Q: The target is a cytoplasmic protein from Bacteria candidate phyla, possibly just one domain of it: MSSMNPADLKMDAASLYREEVYTDRKIGTIRVMTPVTALGGPDSSRPVVYIGETQLLTSGGLLPLAFQIEAATLAEAVEKFAAGASEAVERTRREIERLHREASSSIITPDRIPGGFDPMGGPGGMPPGGKIRLR

The starting binder is a nanobody, numbered sequentially along its chain: QVQLQESGGGLVQAGGSLRLSCAASGSNFFINNMDWDRQAPGKQRELVATIFPKGFTLYADSVKGRFTISRDNAKNTVYLQMNSLKPEDTAVYYCNAEIFELDGKERDYWGQGTQVTVSS

Predicted complex (target, then binder):
């Protein structure tokens, strides 16, 4: 895997960003990538990028997730974090199911997605009949 | 514009090994997740392996222990080392990447595919 060829270690001066990392030390992290020129000044030819980071607890441990947040300011990125994180978690959960379901029979089984979004109920909600039901 | 190019496919005997590569090229992009999928004749495309930016990996049960996904972020390249190949692994293998910060382009890109044929 890793290459130790010196040419492979050349930093690309045209792709520089100043990274600022913000975290609430609980839910996650927002990385703000501000494009800069090789002299460190603003590079208006490239957009500022907001990347959210969170973790999903799986049976195999904590899985780090990253997702892009479309925002013009840090405040907007913070506001949109929950929606972006929820989407990333759901996409990852479906991916994990695809990886395991492809080894399963054609029989559809009840599906309980751990630690995440439940379409049958909102936060703290229960489906009719009390218990989580088949999707 | 980002382009993905797979390589490394071919014909191999059962029990043999192949290493697939997928190189991303273009400007002004960051690669988030990269996947290998495969599609056998008459079957739907299936996810084989996923690698996240920090190196966390997920594998389909059918390939776990035999296939290893890895990435070289400096080269924007993902690899699939396939060992102990079986005839059931015969398929076209596709590289997929989730990419951030494209000029209004799609977030998911696919390569053209590379054929892997495992003879018994």
């Amino acid at each position: 895997m890793s290459s130790m060829n010196p040419a492979d270690l050349k930093m690309d001066a045209a792709s520089l960003y100043r990274e600022e990392v913000y975290t609430d030390r609980k839910i996650g992290t927002i990385r703000v990538m501000t494009p800069v020129t090789a002299l460190g000044g603003p590079d208006s030819s490239r957009p500022v990028v907001y990347i959210g980071e969170t973790q999903l607890l799986t049976s195999g441990g904590l899985l780090p997730l990253a997702f892009q947040i479309e925002a013009a300011t840090l405040a907007e990125a913070v506001e949109k974090f929950a929606a972006g994180a929820s989407e990333a978690v759901e996409r990852t959960r479906r991916e994990i199911e695809r990886l395991h379901r492809e080894a399963s029979s054609s029989i559809i089984t009840p599906d309980r997605i751990p630690g995440g979004f439940d379409p049958m109920g909102g936060p703290g909600g229960m489906p009719p009949g009390g218990k989580i039901r088949l999707r | 514009q980002v382009q993905l190019q797979e390589s490394g496919g071919g014909l191999v005997q059962a029990g043999g090994s192949l290493r697939l590569s997928c190189a991303a090229s273009g400007s002004n992009f960051f690669i988030n997740n990269m996947d290998w999928d495969r599609q056998a004749p008459g079957k739907q495309r299936e996810l084989v392996a996923t690698i996240f930016p920090k190196g966390f990996t997920l594998y389909a049960d059918s390939v776990k222990g035999r296939f290893t996904i890895s990435r070289d972020n400096a080269k924007n390249t993902v690899y699939l080392q396939m060992n102990s190949l079986k005839p059931e692994d015969t398929a076209v293998y596709y590289c997929n990447a989730e990419i951030f910060e494209l000029d209004g382009k799609e977030r998911d890109y696919w390569g053209q595919g590379t054929q892997v044929t495992v003879s018994s």

All structures and binding outcomes here are computational predictions, and none has been measured.

What does Phe100Gln in the binder's CDR3 do?

A: The predicted effect is about neutral. Phe100 rests against the target's Ile51, Phe67 and Gln68, whereas glutamine keeps only Gln68 and hydrogen-bonds to its backbone. The binder shifts: its Phe30 leaves the target's Tyr17 and Met33 for the vacated patch, and its Asn32 loses a hydrogen bond to the target's Ala66 backbone. One ring may be standing in for another. The starting design remains the parent, the best so far, on which mutants are built.

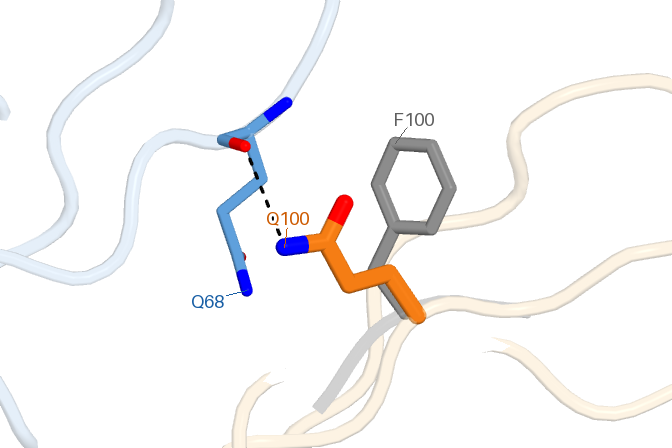
Phe100Gln near the target's Gln68, with the old binder overlaid on the new pose, the old side chain gray, the new one orange and target residues blue. The close-ups each come from a single predicted structure, whose polar contacts are dashed; a bond that most other predictions lack is treated as absent in the text.

Q: What about Glu101Leu, next along CDR3?

A: This mutant is far less likely to bind, by the model, and cannot be placed reliably. Glu101 hydrogen-bonds to the target's Gln68 through its backbone, which leucine could also do, so that contact does not explain the result.

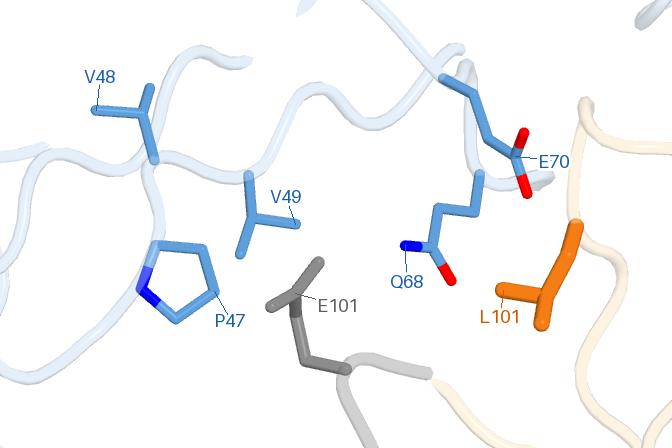
Glu101Leu overlaid on the parent's pose, near the target's Val49, Gln68 and Glu70.

Q: And Lys54Gln in CDR2 with Arg107Leu in CDR3?

A: The pair is predicted to impair binding. Lys54 sits near the target's similarly charged Arg31, and glutamine removes that pairing and lies against the target's Pro64 as the pose shifts. Neither arginine nor leucine at 107 makes a lasting target contact. These changes look harmless, leaving the decline unexplained.

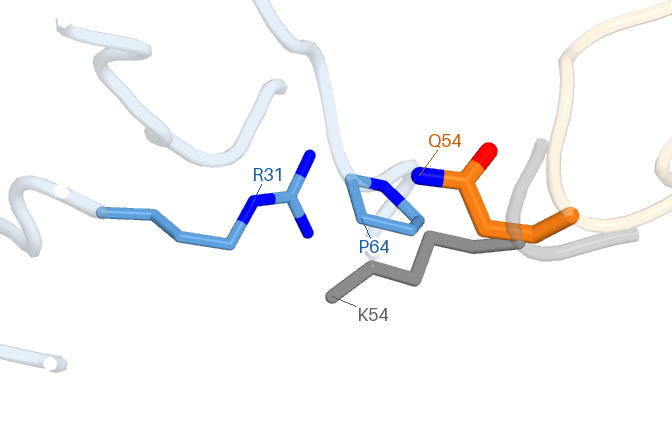
Lys54Gln beside the target's Arg31 and Pro64.

Q: How does Tyr59Phe in CDR2 fare with Glu98Tyr in CDR3?

A: The predicted effect is strongly negative, with no dependable pose. Tyr59 only grazes the target's Leu99, while Glu98 forms a salt bridge with the target's Arg91. Uncharged tyrosine cannot replace that bridge, a plausible cause, though the pairing prevents firm blame.

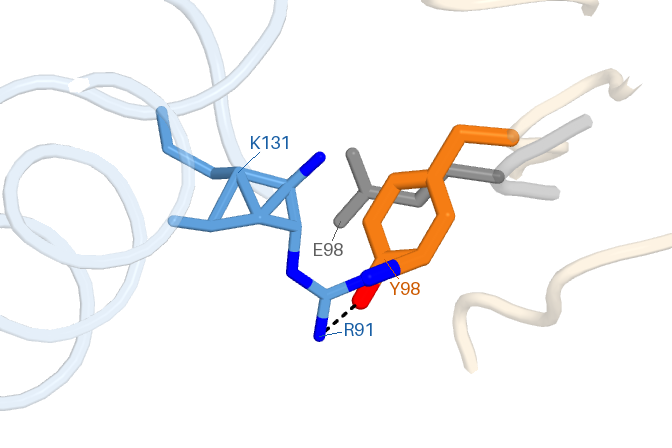
Glu98Tyr with the target's Arg91 and Lys131.

Q: What happens with Phe56Gly and Tyr59Met, both in CDR2?

A: By the model, the mutant is less likely to bind. Phe56 covers the target's Leu63 and Pro64, but glycine, having no side chain, merely brushes Leu63. Methionine at 59 stays as peripheral as tyrosine. The binder shifts, bringing its Lys54 onto Pro64 and its Leu58 onto Leu63, apparently without making up for the missing ring.

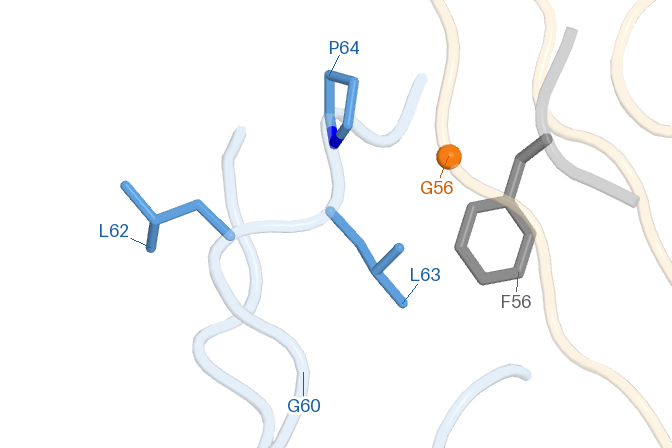
Phe56Gly by the target's Leu62, Leu63 and Pro64.

Q: Suppose Asn32Phe in CDR1 is combined with Phe100Ile?

A: That is predicted to impair binding severely, and the placement becomes uncertain. Phenylalanine cannot make Asn32's side-chain hydrogen bond to the target's Ala66 backbone, and branched isoleucine replaces the flat ring lying on the target's Ile51, Phe67 and Gln68. Either mutation could be responsible.

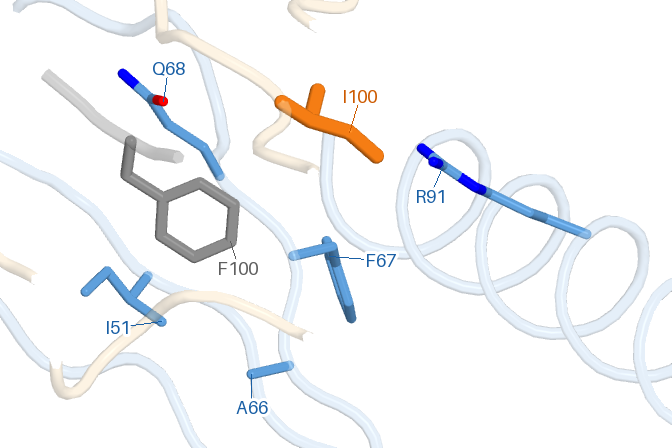
Phe100Ile overlaid on the parent's pose, near the target's Ile51, Phe67 and Gln68.

Q: What comes of Glu98Arg with Phe100Trp?

A: The mutant is much less likely to bind, by the model, which settles on no convincing arrangement. Arginine puts a positive charge where Glu98 pairs with the target's Arg91, so repulsion is a reasonable suspect. Tryptophan also brings a larger ring to the position facing the target's Ile51 and Phe67, and its share is unknown.

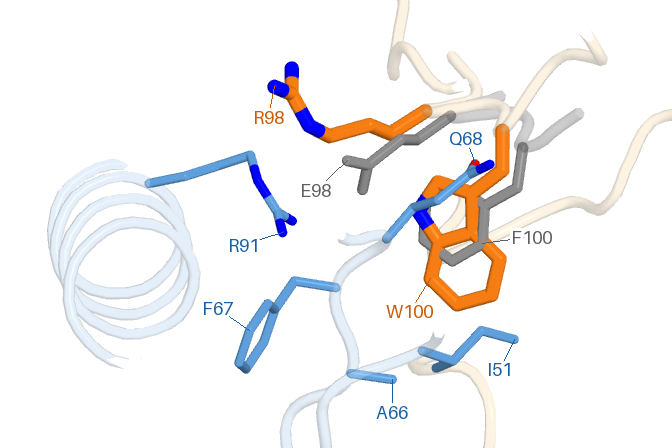
Phe100Trp and Glu98Arg with the target's Ile51, Phe67, Gln68 and Arg91.

Q: And Phe56Leu with Leu58Met in CDR2?

A: Their predicted effect is large and negative, leaving no trustworthy pose. In the parent, Phe56 lies on the target's Leu63 and Pro64, and Leu58 on its Leu99. Both replacements are hydrophobic, which suggests that shape matters as well as greasiness at one or both positions.

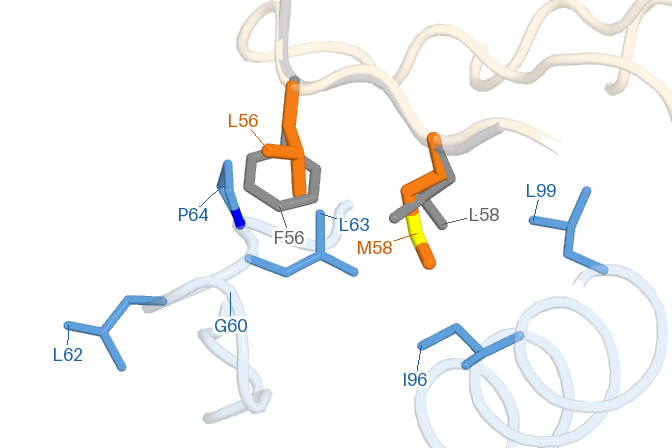
Phe56Leu and Leu58Met overlaid on the parent's pose, near the target's Leu63, Pro64 and Leu99.

Q: What if Phe56Gly comes with Thr50Ser, also in CDR2?

A: Binding is predicted to be greatly impaired, with no reliable placement. Thr50 touches and hydrogen-bonds to the target's Glu95, and serine keeps the hydroxyl but drops a methyl group. Glycine again removes the ring from the target's Leu63 and Pro64. Phe56Gly fares less badly alongside Tyr59Met, so trimming position 50 may add to the damage.

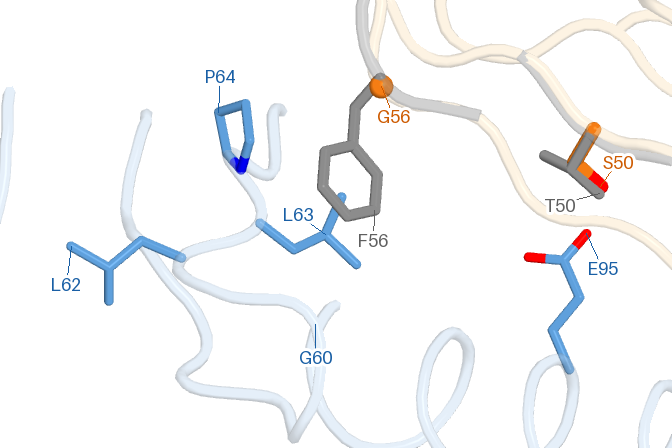
Phe56Gly and Thr50Ser overlaid on the parent's pose, near the target's Leu63, Pro64 and Glu95.

Q: How about Phe30Ile in CDR1 together with Phe100Leu?

A: By the model, this mutant is far less likely to bind, and its pose is unresolved. The parent's Phe30 meets the target's Tyr17 and Met33, while Phe100 covers the neighboring Ile51 and Phe67. Both rings go at once, so their contributions cannot be separated here.

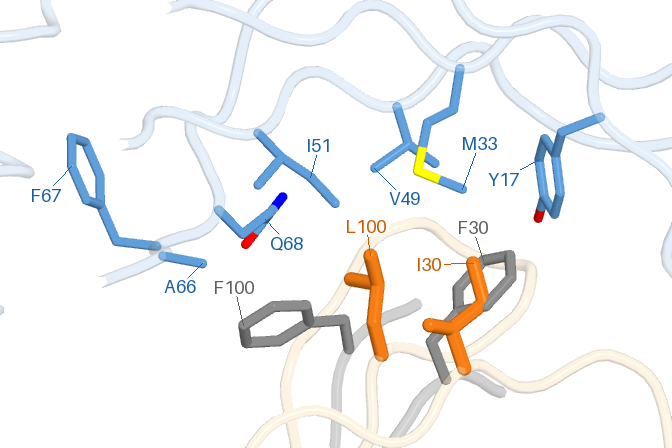
Phe100Leu and Phe30Ile with the target's Tyr17, Met33, Ile51 and Phe67.

Q: What do Thr50Tyr and, in CDR3, Glu106Gln do?

A: They are predicted to improve binding. Tyrosine gives up threonine's hydrogen bond to the target's Glu95 but still rests against that residue. Glu106 has no stable target contact, whereas glutamine, whose amide can donate a hydrogen bond, reaches the backbone of the target's Gln68. As the pose shifts, the binder's framework joins in: Arg38 forms a salt bridge and Ser62 a hydrogen bond with the target's Glu102, and Leu47 meets the target's Arg98. Neither mutation can take sole credit, and both are carried into the new parent.

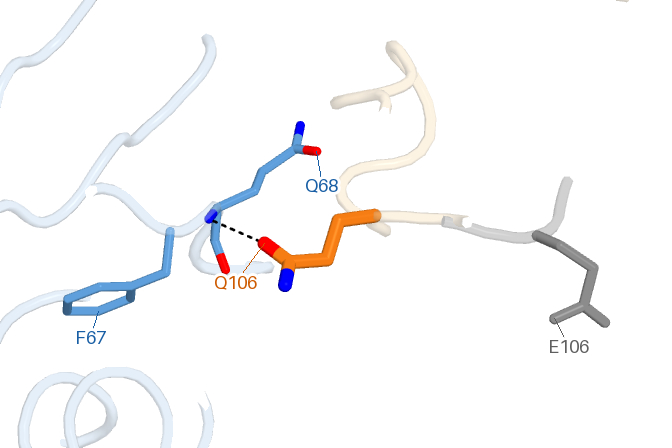
Glu106Gln near the target's Phe67 and Gln68, with the old binder overlaid on the new pose.

Q: On that parent, what about Tyr59Trp with Lys105Leu in CDR3?

A: The predicted effect is negative. Tryptophan, like tyrosine, hardly reaches the target's Leu99. Lys105 has a salt bridge with the target's Glu70, while leucine only skims Glu70 and Gln68, so losing that charge pair may be the cost. The pose also moves: the binder's Phe52 trades the target's Leu65 for Pro64, and its Arg38 and Asp61 lose the target's Glu102 and Ala103, respectively.

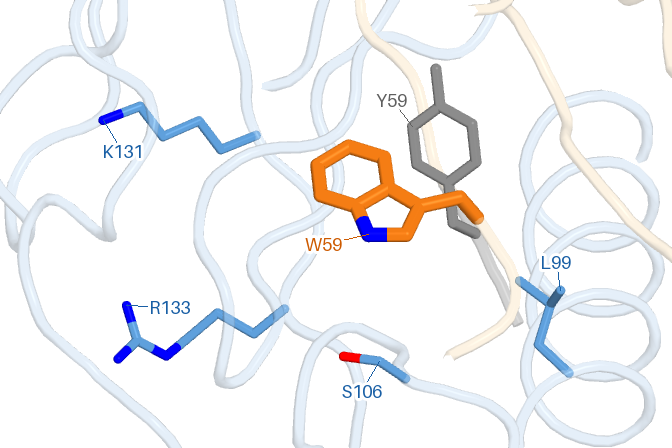
Tyr59Trp with the target's Leu99, Ser106, Lys131 and Arg133.

Q: And Tyr59Gln with Phe100Leu?

A: These are predicted to impair binding sharply, and no credible pose emerges. Tyr59 is marginal to the interface, whereas Phe100 now lies across the target's Ile51, Ala66, Phe67 and Gln68. Both mutants containing Phe100Leu fare very poorly, which casts suspicion on it, although it never appears alone.

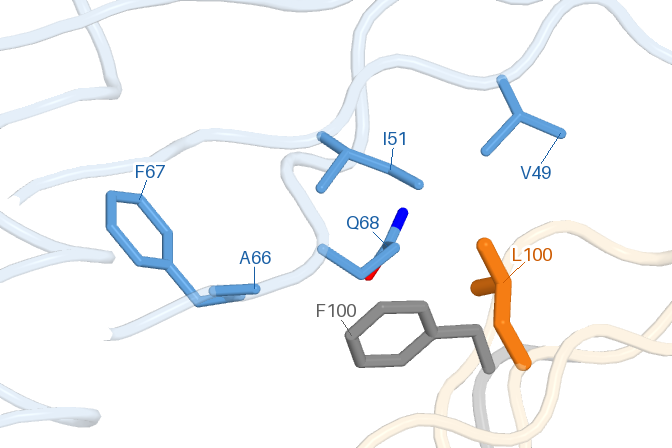
Phe100Leu by the target's Ile51, Ala66, Phe67 and Gln68.

Q: What follows from Phe52Trp in CDR2 with Glu98Asp?

A: The mutant is much less likely to bind, by the model. Tryptophan keeps Phe52's contacts with the target's Leu63 and Leu65 and adds Thr92, while aspartate keeps the salt bridge to the target's Arg91. Elsewhere, the binder's Asn32 no longer nestles against the target's Ala66, and its Arg38 loses the bridge to the target's Glu102. A bulkier ring or a shorter acid may strain the fit, but the contacts hardly explain so large a drop.

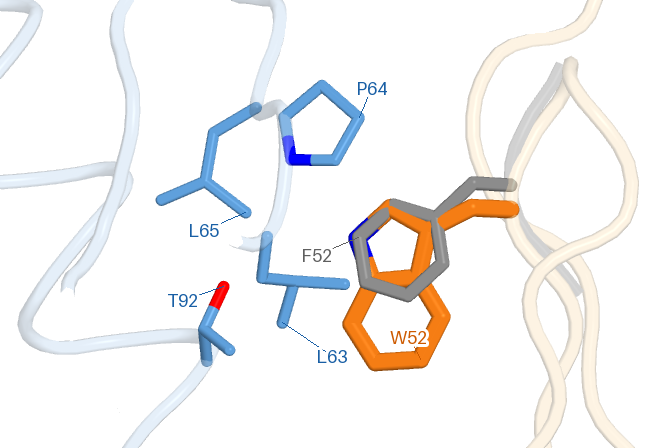
Phe52Trp among the target's Leu63, Pro64, Leu65 and Thr92.

Q: What does Phe30Ile do by itself?

A: It is predicted to improve binding. Isoleucine keeps the target's Met33 and lets go of Tyr17. The pose shifts, the binder's Leu102 settles onto the target's Tyr17 and Val49, and its Gln106 adds a backbone hydrogen bond to the target's Gln68. The smaller side chain may make room for CDR3, apparently outweighing the loss of the binder's Arg38 and Glu46 contacts with the target's Glu102.

This also points to Phe100Leu, or the combination, as the trouble in their earlier pairing, though the parent differs. Phe30Ile is carried forward.

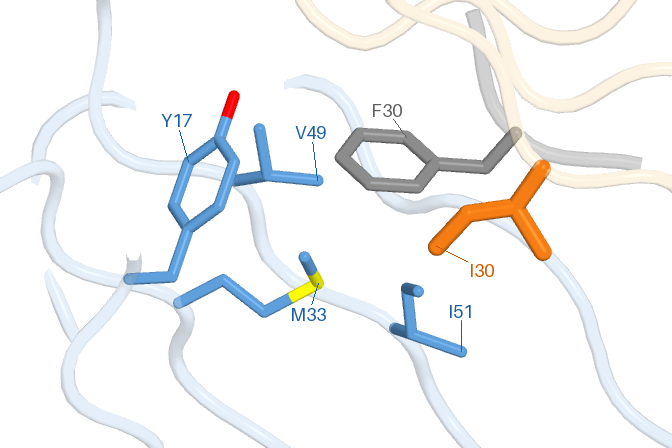
Phe30Ile with the target's Tyr17, Met33, Val49 and Ile51.

Q: With that as the parent, how does Leu102Phe in CDR3 fare?

A: Its predicted effect is negative. Leucine fits against the target's Tyr17, Met33 and Val49, but phenylalanine retains only Tyr17. The binder shifts, and its Gln106 loses the bond from its own backbone to the target's Gln68. The rigid ring probably suits this hydrophobic patch less well than leucine does.

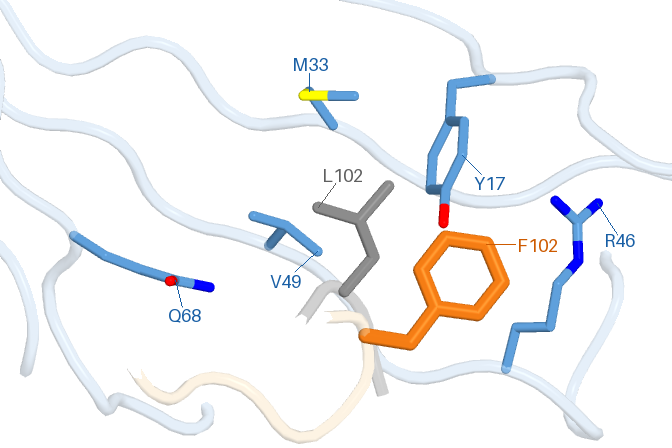
Leu102Phe near the target's Tyr17, Met33, Val49 and Gln68.

Q: And Glu101Asn?

A: The model makes this mutant less likely to bind. Asparagine preserves the backbone hydrogen bond to the target's Gln68, but the pose changes. The binder's Leu102 leaves the target's Tyr17 and Val49 for Pro47, and the Gln106 backbone lets go of Gln68, while the framework's Lys75 gains a salt bridge with the target's Asp8. Since leucine at 101 also fares poorly, glutamate may help position the loop.

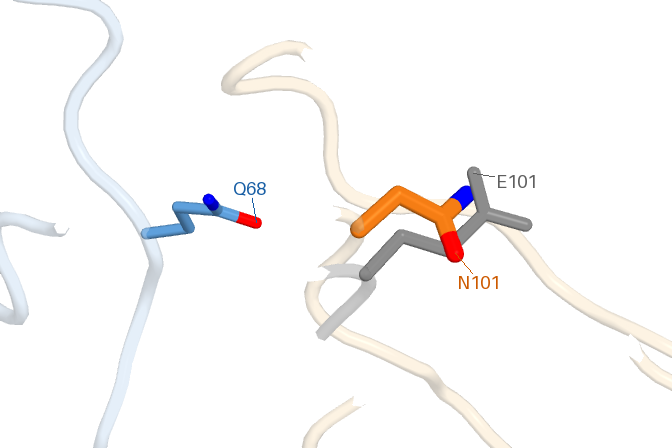
Glu101Asn beside the target's Gln68.

Q: Which design is best overall, and what does this target want from a binder?

A: The best carries Phe30Ile, Thr50Tyr and Glu106Gln. It is far more likely to bind than the starting design, by the model, although its predicted interface is only moderately confident.

Its sequence is: QVQLQESGGGLVQAGGSLRLSCAASGSNFIINNMDWDRQAPGKQRELVAYIFPKGFTLYADSVKGRFTISRDNAKNTVYLQMNSLKPEDTAVYYCNAEIFELDGKQRDYWGQGTQVTVSS

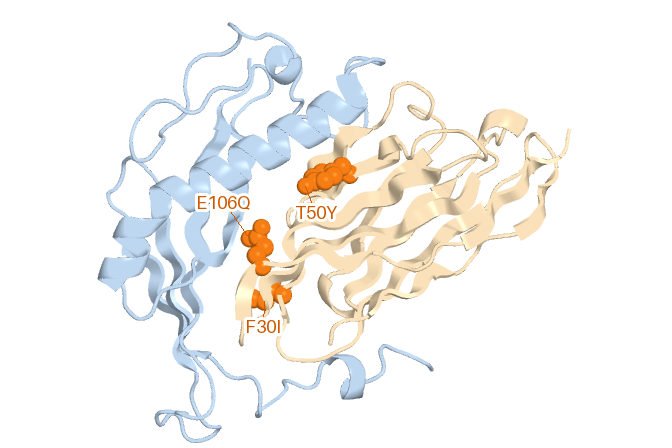
The whole final complex, with the target pale blue, the binder pale orange and side chains that differ from the start as orange spheres.

The predictions favor well-fitted hydrophobic side chains over the target's strands. The binder's Ile30 and Leu102 share the patch formed by Tyr17, Met33 and Val49, and both do better than phenylalanine. The binder's Phe100 covers the target's Ile51 and Phe67, though glutamine is tolerated there in the starting design. Its Phe52 and Phe56 cover the target's Leu63 and Pro64 region.

They also favor hydrogen bonds along the target's strand, from the binder's Asn32 to Ala66 and from its Glu101 and Gln106 to Gln68. Along the target's helix, the binder's Leu47, Tyr50 and Leu58 lie against the stretch from Glu95 to Leu99, with Tyr50 and Gln106 supported only as a pair. Opposite charges complete the modelled interface: the binder's Glu98 and Asp108 meet the target's Arg91, its Asp37 meets Arg98, and its Lys105 meets Glu70.

The predictions argue most directly against enlarging the binder's Leu102 to phenylalanine or replacing its Glu101 with leucine or asparagine. Less certainly, because the mutations come in pairs, they discourage altering Glu98, removing the Lys105 charge or the Phe56 ring, and putting tryptophan at 52 or another hydrophobic side chain at 100.